The target was a YlxR family protein from Bacillota.

Target sequence: MDAGNKNPGGAGAPKKDSQPKKKTKRVPERRCIGCGETKPKPELIRVVRSPDGEVFIDPTGKKSGRGAYICRKSTCLKRSFKSKQLGRNLNCGIPEEVLKRLSEEIADVLAAGESTK

Starting nanobody, numbered sequentially along the chain: EVQLAESGGGLVEPGGSLRLSCAASGRTSSIISMGWGRQAPGKQRELVATIFSSGRKRYVDSVKGRFTISRDNAKNTVYLQMNSLKPEDTAVYYCNAIREENDEWLPPSWGQGTQVTVSS

In silico complex, binder last:
């Protein structure tokens, strides 16, 4: 009459690991120089310094030159400028006039992205 | 939210001129640019001209020297003066606006469009 006394085990800590789903596509990733987060390239905007020394927005990612990436948020562009990361990553000075023009070029890129429907 | 109302489209012969207007209403204080896109049958919509709040202007190469964008800040209205029109300019012309709030670019706003037809 002894019992396999099943202790109240309901308090045991269950190990719950959601099983991993590794359905990953290998999408190139880059770091945003404004906030420091790494994201897939399509979520980022490339700023490029051409071999001629001009700085502009490269919406296709295919322009020649030294590039840096920012999120599609204006705060990330502003942070990259204030922290000097934009100039460091492009190896040139970035006057405020250039920063303003870059912000305006991004507005065009956003409008163009919506117009491809 | 911003509302955009286009007008001024029509039928014109090659070499002619038209002036498009786009009036913005609603939350217009956050607008950082206004401009025009166009869509011809069977093609993707392309940007044509943009005027930024700074007054800087941008044009697609195919219209440089023929089209002029301008703005009347008192009326929140932009204009597209189109001269030396060609059959290739035939399209529905859409006004757009880009807004920025809280250091975020908002999705573009687009108008309903106005038809421009250049035909002999």

All structures and outcomes here were computed, with each effect judged by comparing predicted interfaces, and none was measured.

With S33Y+T50N+S54A+R58E, binding was predicted to be far poorer, and the starting sequence remained the parent. In CDR2, T50 had hydrogen-bonded to target D108, R58 had formed a salt bridge with it, and S54 had hydrogen-bonded to target E104. S33 in CDR1 had only grazed target A107. The model could not place the variant reliably, but a glutamate beside an acidic patch was a plausible source of repulsion.

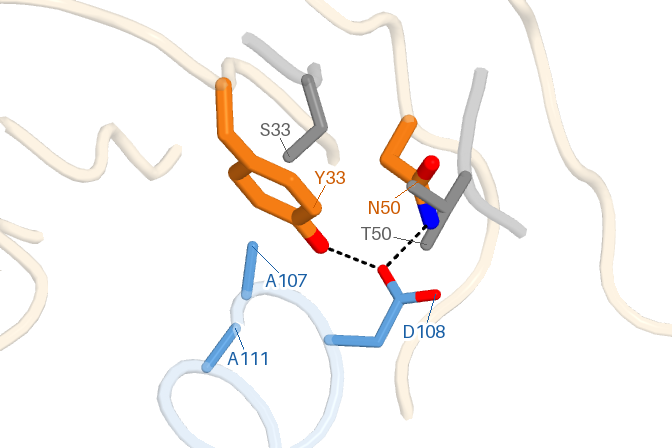
S33Y and T50N are shown near target A107, D108 and A111, with old side chains in gray, new ones in orange and target residues in blue. Each close-up shows one of several predicted models, with close polar atoms joined by dashes; the text goes by what most predictions agree on, which may be fewer bonds.

The design containing T50V+R58L+I98T+D103N was predicted to bind much more loosely, and no dependable complex emerged. Valine and leucine could not repeat the polar bonds to target D108. In CDR3, threonine made a spot facing target A107 and A111 more polar, while asparagine removed the charge that had paired with target K78.

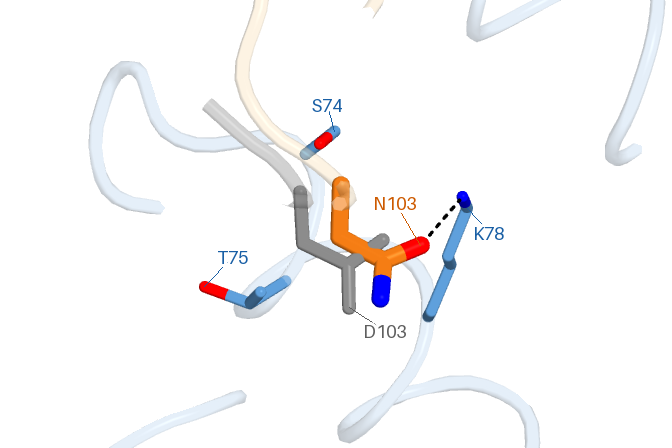
D103N is shown with target S74, T75 and K78.

I32V+I98V+D103G+L106Q gave a likely better binder and became the parent sequence. The smaller valines touched less: V32 only brushed target A107, and V98 kept A107 but let go of A111. G103 gave up the salt bridge to target K78 and the packing against T75, yet preserved the backbone hydrogen bonds with S74 and T75. Position 106 had no lasting contact either way, and binder R56 left target R101. These losses did not explain the gain, though glycine's flexibility may have helped the loop settle.

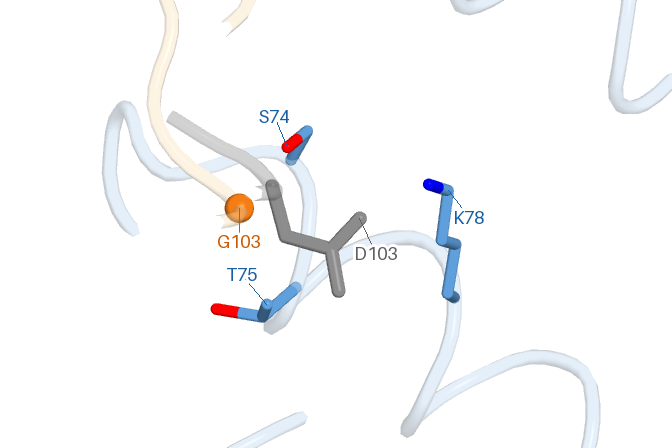
D103G is shown beside target S74, T75 and K78.

For F52Y+R58E+G103D+E104Q, the prediction was sharply weakened binding, with no trustworthy pose. F52 had rested against target E104 and D108, and the binder's G103 and E104 had held target S74 through backbone hydrogen bonds. Charge reversal at 58 was again a suspect, though it was not tested alone.

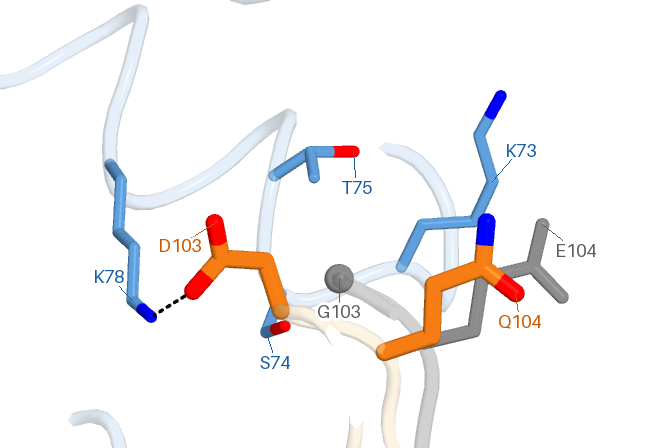
G103D and E104Q are shown with target K73, S74, T75 and K78.

The T50A+S54R+V98F+G103P variant was built from the same parent and was modelled as a far weaker binder, its placement uncertain. It removed the hydroxyls that had bonded to target D108 and E104, and put a large ring where valine had met target A107. Proline also stiffens a loop and lacks a backbone NH, which could have disrupted the pairing with target S74 and T75.

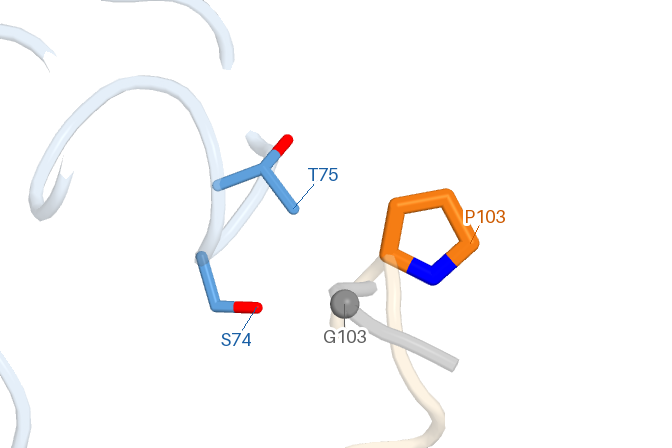
G103P is shown next to target S74 and T75.

Next came R58D+W105V, which greatly diminished predicted binding and left the pose unresolved. W105 in CDR3 had spread across target R72, K73, S74, L77, I106 and L110, a surface valine is too small to cover. Aspartate at 58 also replaced an attraction to target D108 with a like charge. Either change could have been responsible.

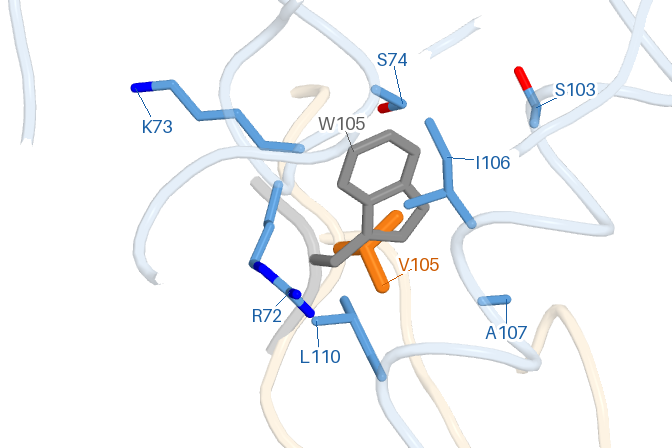
W105V is shown among target R72, K73, S74, S103, I106, A107 and L110.

With R56H+G103R, binding was expected to be poorer. In CDR2, H56 traded a salt bridge with target E104 for a hydrogen bond and packing. R103 leaned against target T75 but lost the backbone hydrogen bond to it. Binder V98 and P108 picked up target A111 and L110, while P108 left E114 and R58 lost its packing against D108. The added nonpolar contact apparently did not offset the losses.

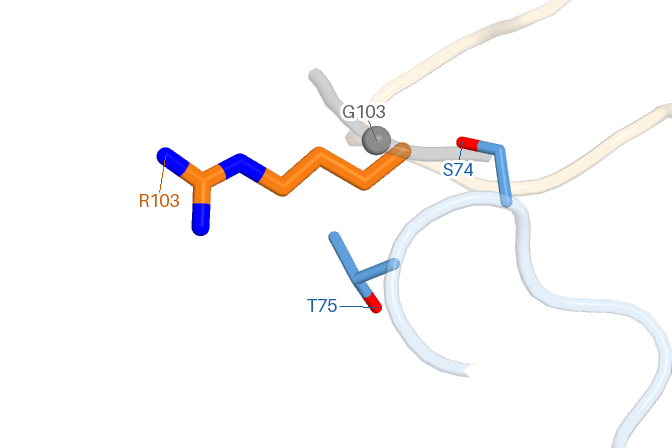
G103R is shown with target S74 and T75.

The sequence containing N96Y+V98L bound more loosely in the model. At the base of CDR3, tyrosine pressed against target A111, which asparagine had hardly reached, and leucine kept the contact with A107. Meanwhile, binder L47 and T50 lost their packing against target D108. The extra bulk may have nudged the target helix away from them.

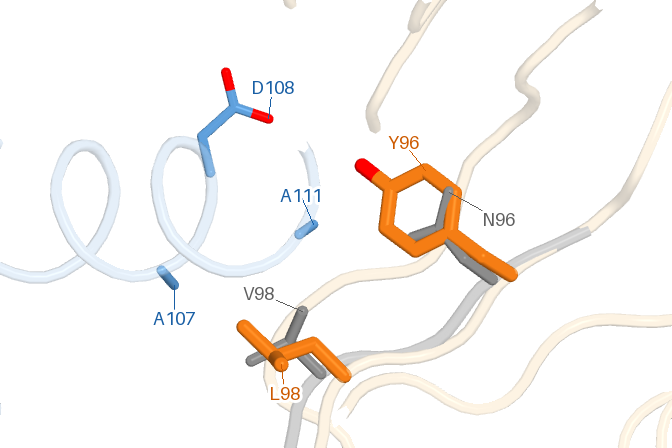
V98L and N96Y are shown near target A107, D108 and A111.

S33Q+E104G made for a likely much poorer binder. Q33 gained packing against target A107 and a hydrogen bond to the backbone of D108, and binder W105 also reached A107. However, G104 lost the backbone hydrogen bond to target S74, and R58 lost packing against D108. Glycine may have made this part of CDR3 too mobile, or glutamine may have crowded the helix.

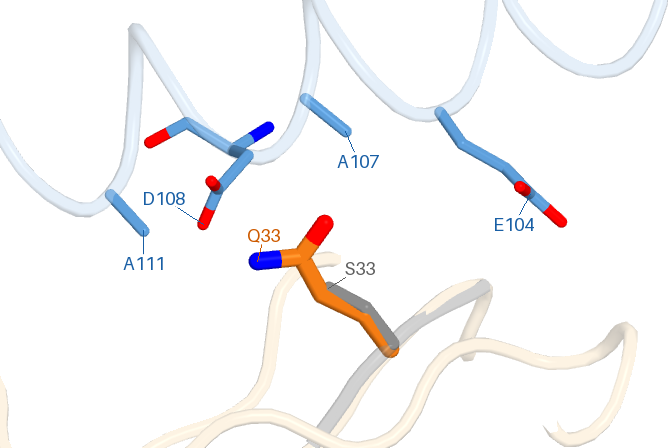
S33Q is shown with target E104, A107, D108 and A111.

For F52I+R58F+E100Y+E104D, the computed result was severely weakened binding, without a credible pose. E100 in CDR3 had hydrogen-bonded to target S74 and paired with K78, and tyrosine could not supply that charge. The design also removed the salt bridge to target D108, replaced the ring lying against target E104 and shortened the binder's own E104, so no single cause stood out.

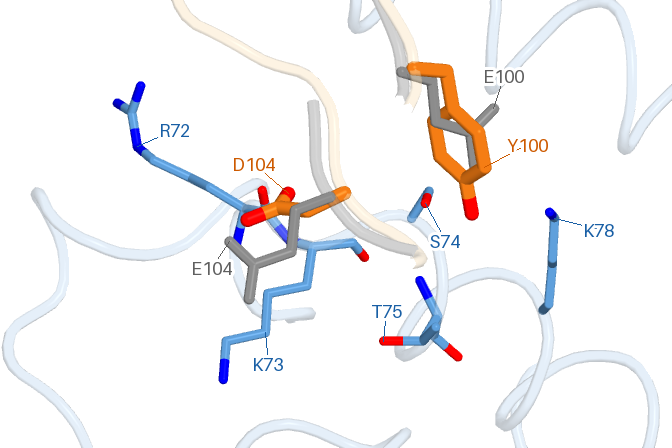
E100Y and E104D are shown with target R72, K73, S74, T75 and K78, with the variant laid onto the parent's pose.

The R58K+G103E variant came out as a weaker predicted binder than its parent. Lysine kept the salt bridge to target D108, but neither it nor binder L47 now packed against that residue. E103 touched target T75 without forming a salt bridge to K78, and, like arginine earlier, lost the backbone bond to T75. Long side chains of either charge seemed to disturb this turn.

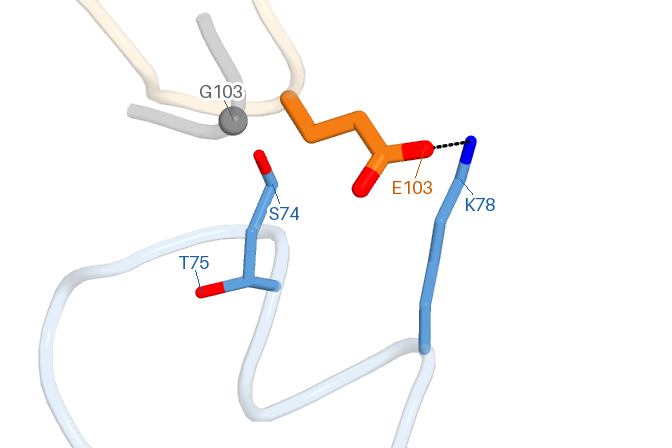
G103E is shown beside target S74, T75 and K78.

T50A+F52P was examined next, and it diminished modelled binding. Alanine could not make threonine's hydrogen bond to target D108, and proline kept contact with target E104 but lost D108. Framework residue L47 also slipped off target A111. A looser hold on D108, with nothing to replace it, was a plausible cause.

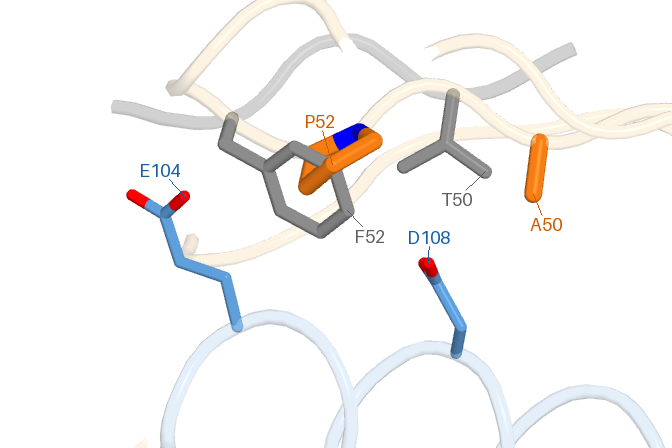
F52P and T50A are shown with target E104 and D108.

With F52H+V98I+G103D+Q106I, predicted binding was poorer. H52 hydrogen-bonded to target D108, I98 regained A111, and D103 restored the salt bridge to K78, while position 106 stayed out of steady contact. In exchange, the backbone-to-backbone bond between 103 and target S74 disappeared, as did the packing of F52 and R58 against D108. Backbone fit may have mattered more than the recovered charge pair.

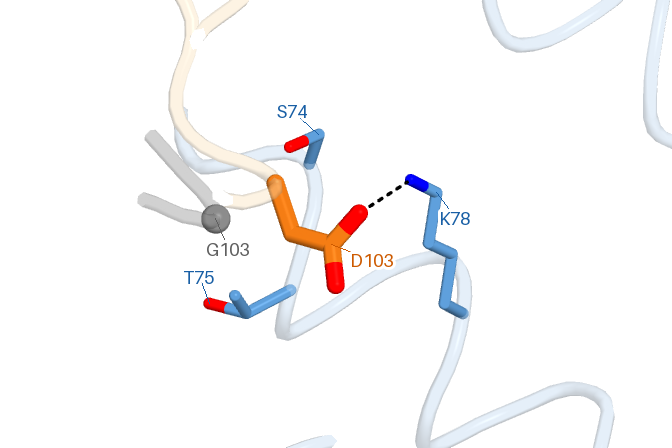
G103D is shown near target S74, T75 and K78.

The design containing F52G+R58L was predicted to bind more tightly and became the new parent sequence. G52 and L58 only skimmed target E104 and D108 respectively, so the salt bridge from 58 was gone. Binder L47 also left D108 and A111, and R56 left target E104. But CDR1 moved in: V32 now lay against target E104 and A107, and S33 hydrogen-bonded to D108. Removing the ring may have let the helix sit closer to these small residues, although the two changes were not separated.

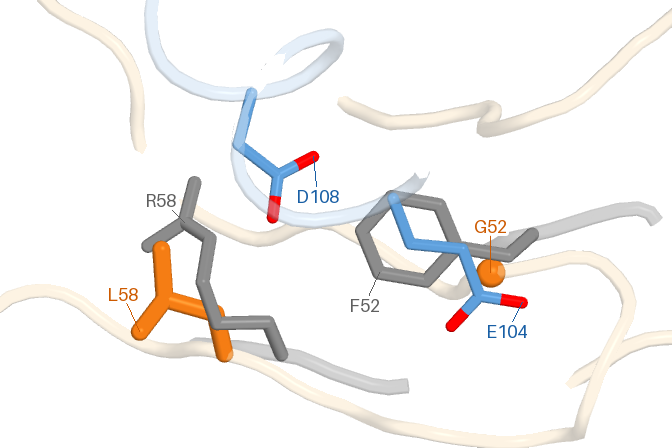
F52G and R58L are shown with target E104 and D108.

S53G+N96D gave a likely poorer binder than this new parent. G53 in CDR2 kept a backbone hydrogen bond to target E104 but lacked serine's side-chain bond. D96 remained at the fringe of target A111. Binder E104 gained contact with target K73, while S33 lost its bond to D108. Weaker hydrogen bonding to the acidic helix could account for the decline.

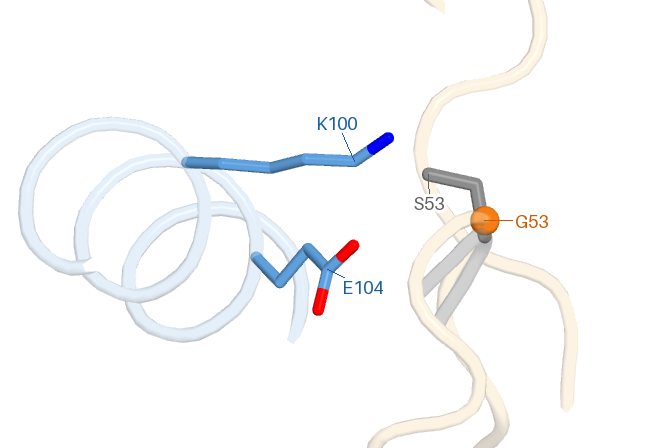
S53G is shown beside target K100 and E104.

For S53N+L58Y+V98L+G103D, the prediction was greatly weakened binding. N53 kept only the backbone bond to target E104, while Y58 and L98 added no contacts. D103 again reached target K78 and gave up backbone-to-backbone pairing with S74. The recently gained contacts of V32 and S33 vanished, suggesting that the larger side chains had undone the close fit.

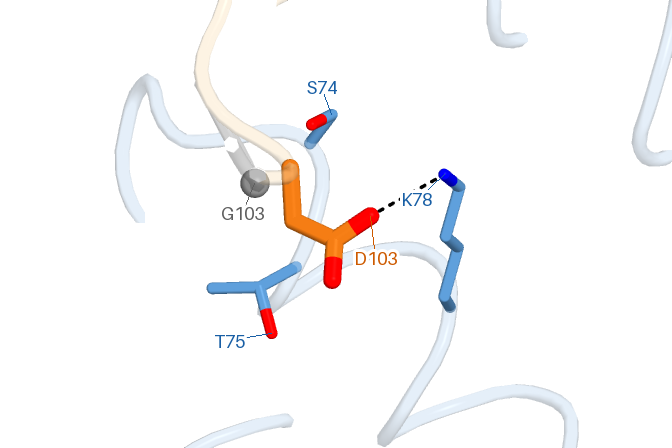
G103D is shown with target S74, T75 and K78.

The best design overall carried I32V+F52G+R58L+I98V+D103G+L106Q. It was predicted to bind far better than the starting nanobody, with a confidently modelled interface.

Final sequence: EVQLAESGGGLVEPGGSLRLSCAASGRTSSIVSMGWGRQAPGKQRELVATIGSSGRKLYVDSVKGRFTISRDNAKNTVYLQMNSLKPEDTAVYYCNAVREENGEWQPPSWGQGTQVTVSS

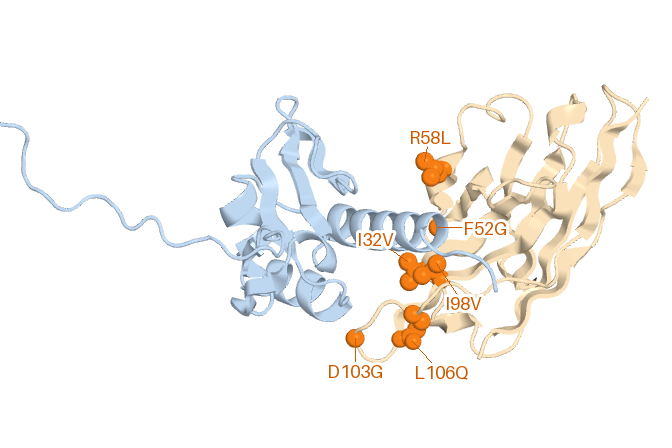
The whole final complex is shown with the target in pale blue, the binder in pale orange and side chains that differ from the start as orange spheres.

Along the target's acidic helix, the predictions favored small residues and short hydrogen-bond donors. Binder S33 and T50 bonded to target D108, S53 and S54 bonded to target E104, and R56 ended up supplying the salt bridge to D108. Valines at 32 and 98 suited the small target A107, with glycine at 52 and leucine at 58 favored as a pair. Binder L47 and P108 added nonpolar contact near target A111 and A112.

Around target S74, the predictions favored a large aromatic at binder 105 reaching L77, I106 and L110, an acid at 100 for K78, and backbone hydrogen bonds from G103 and the binder's E104. Most changes were tested in groups, so the warnings remain inferences: avoid acids at 58, added bulk at 33, 96 or 98, loss of the hydroxyls at 50, 53 or 54, a smaller residue at 105, and anything that disturbs the backbone at 103 and 104.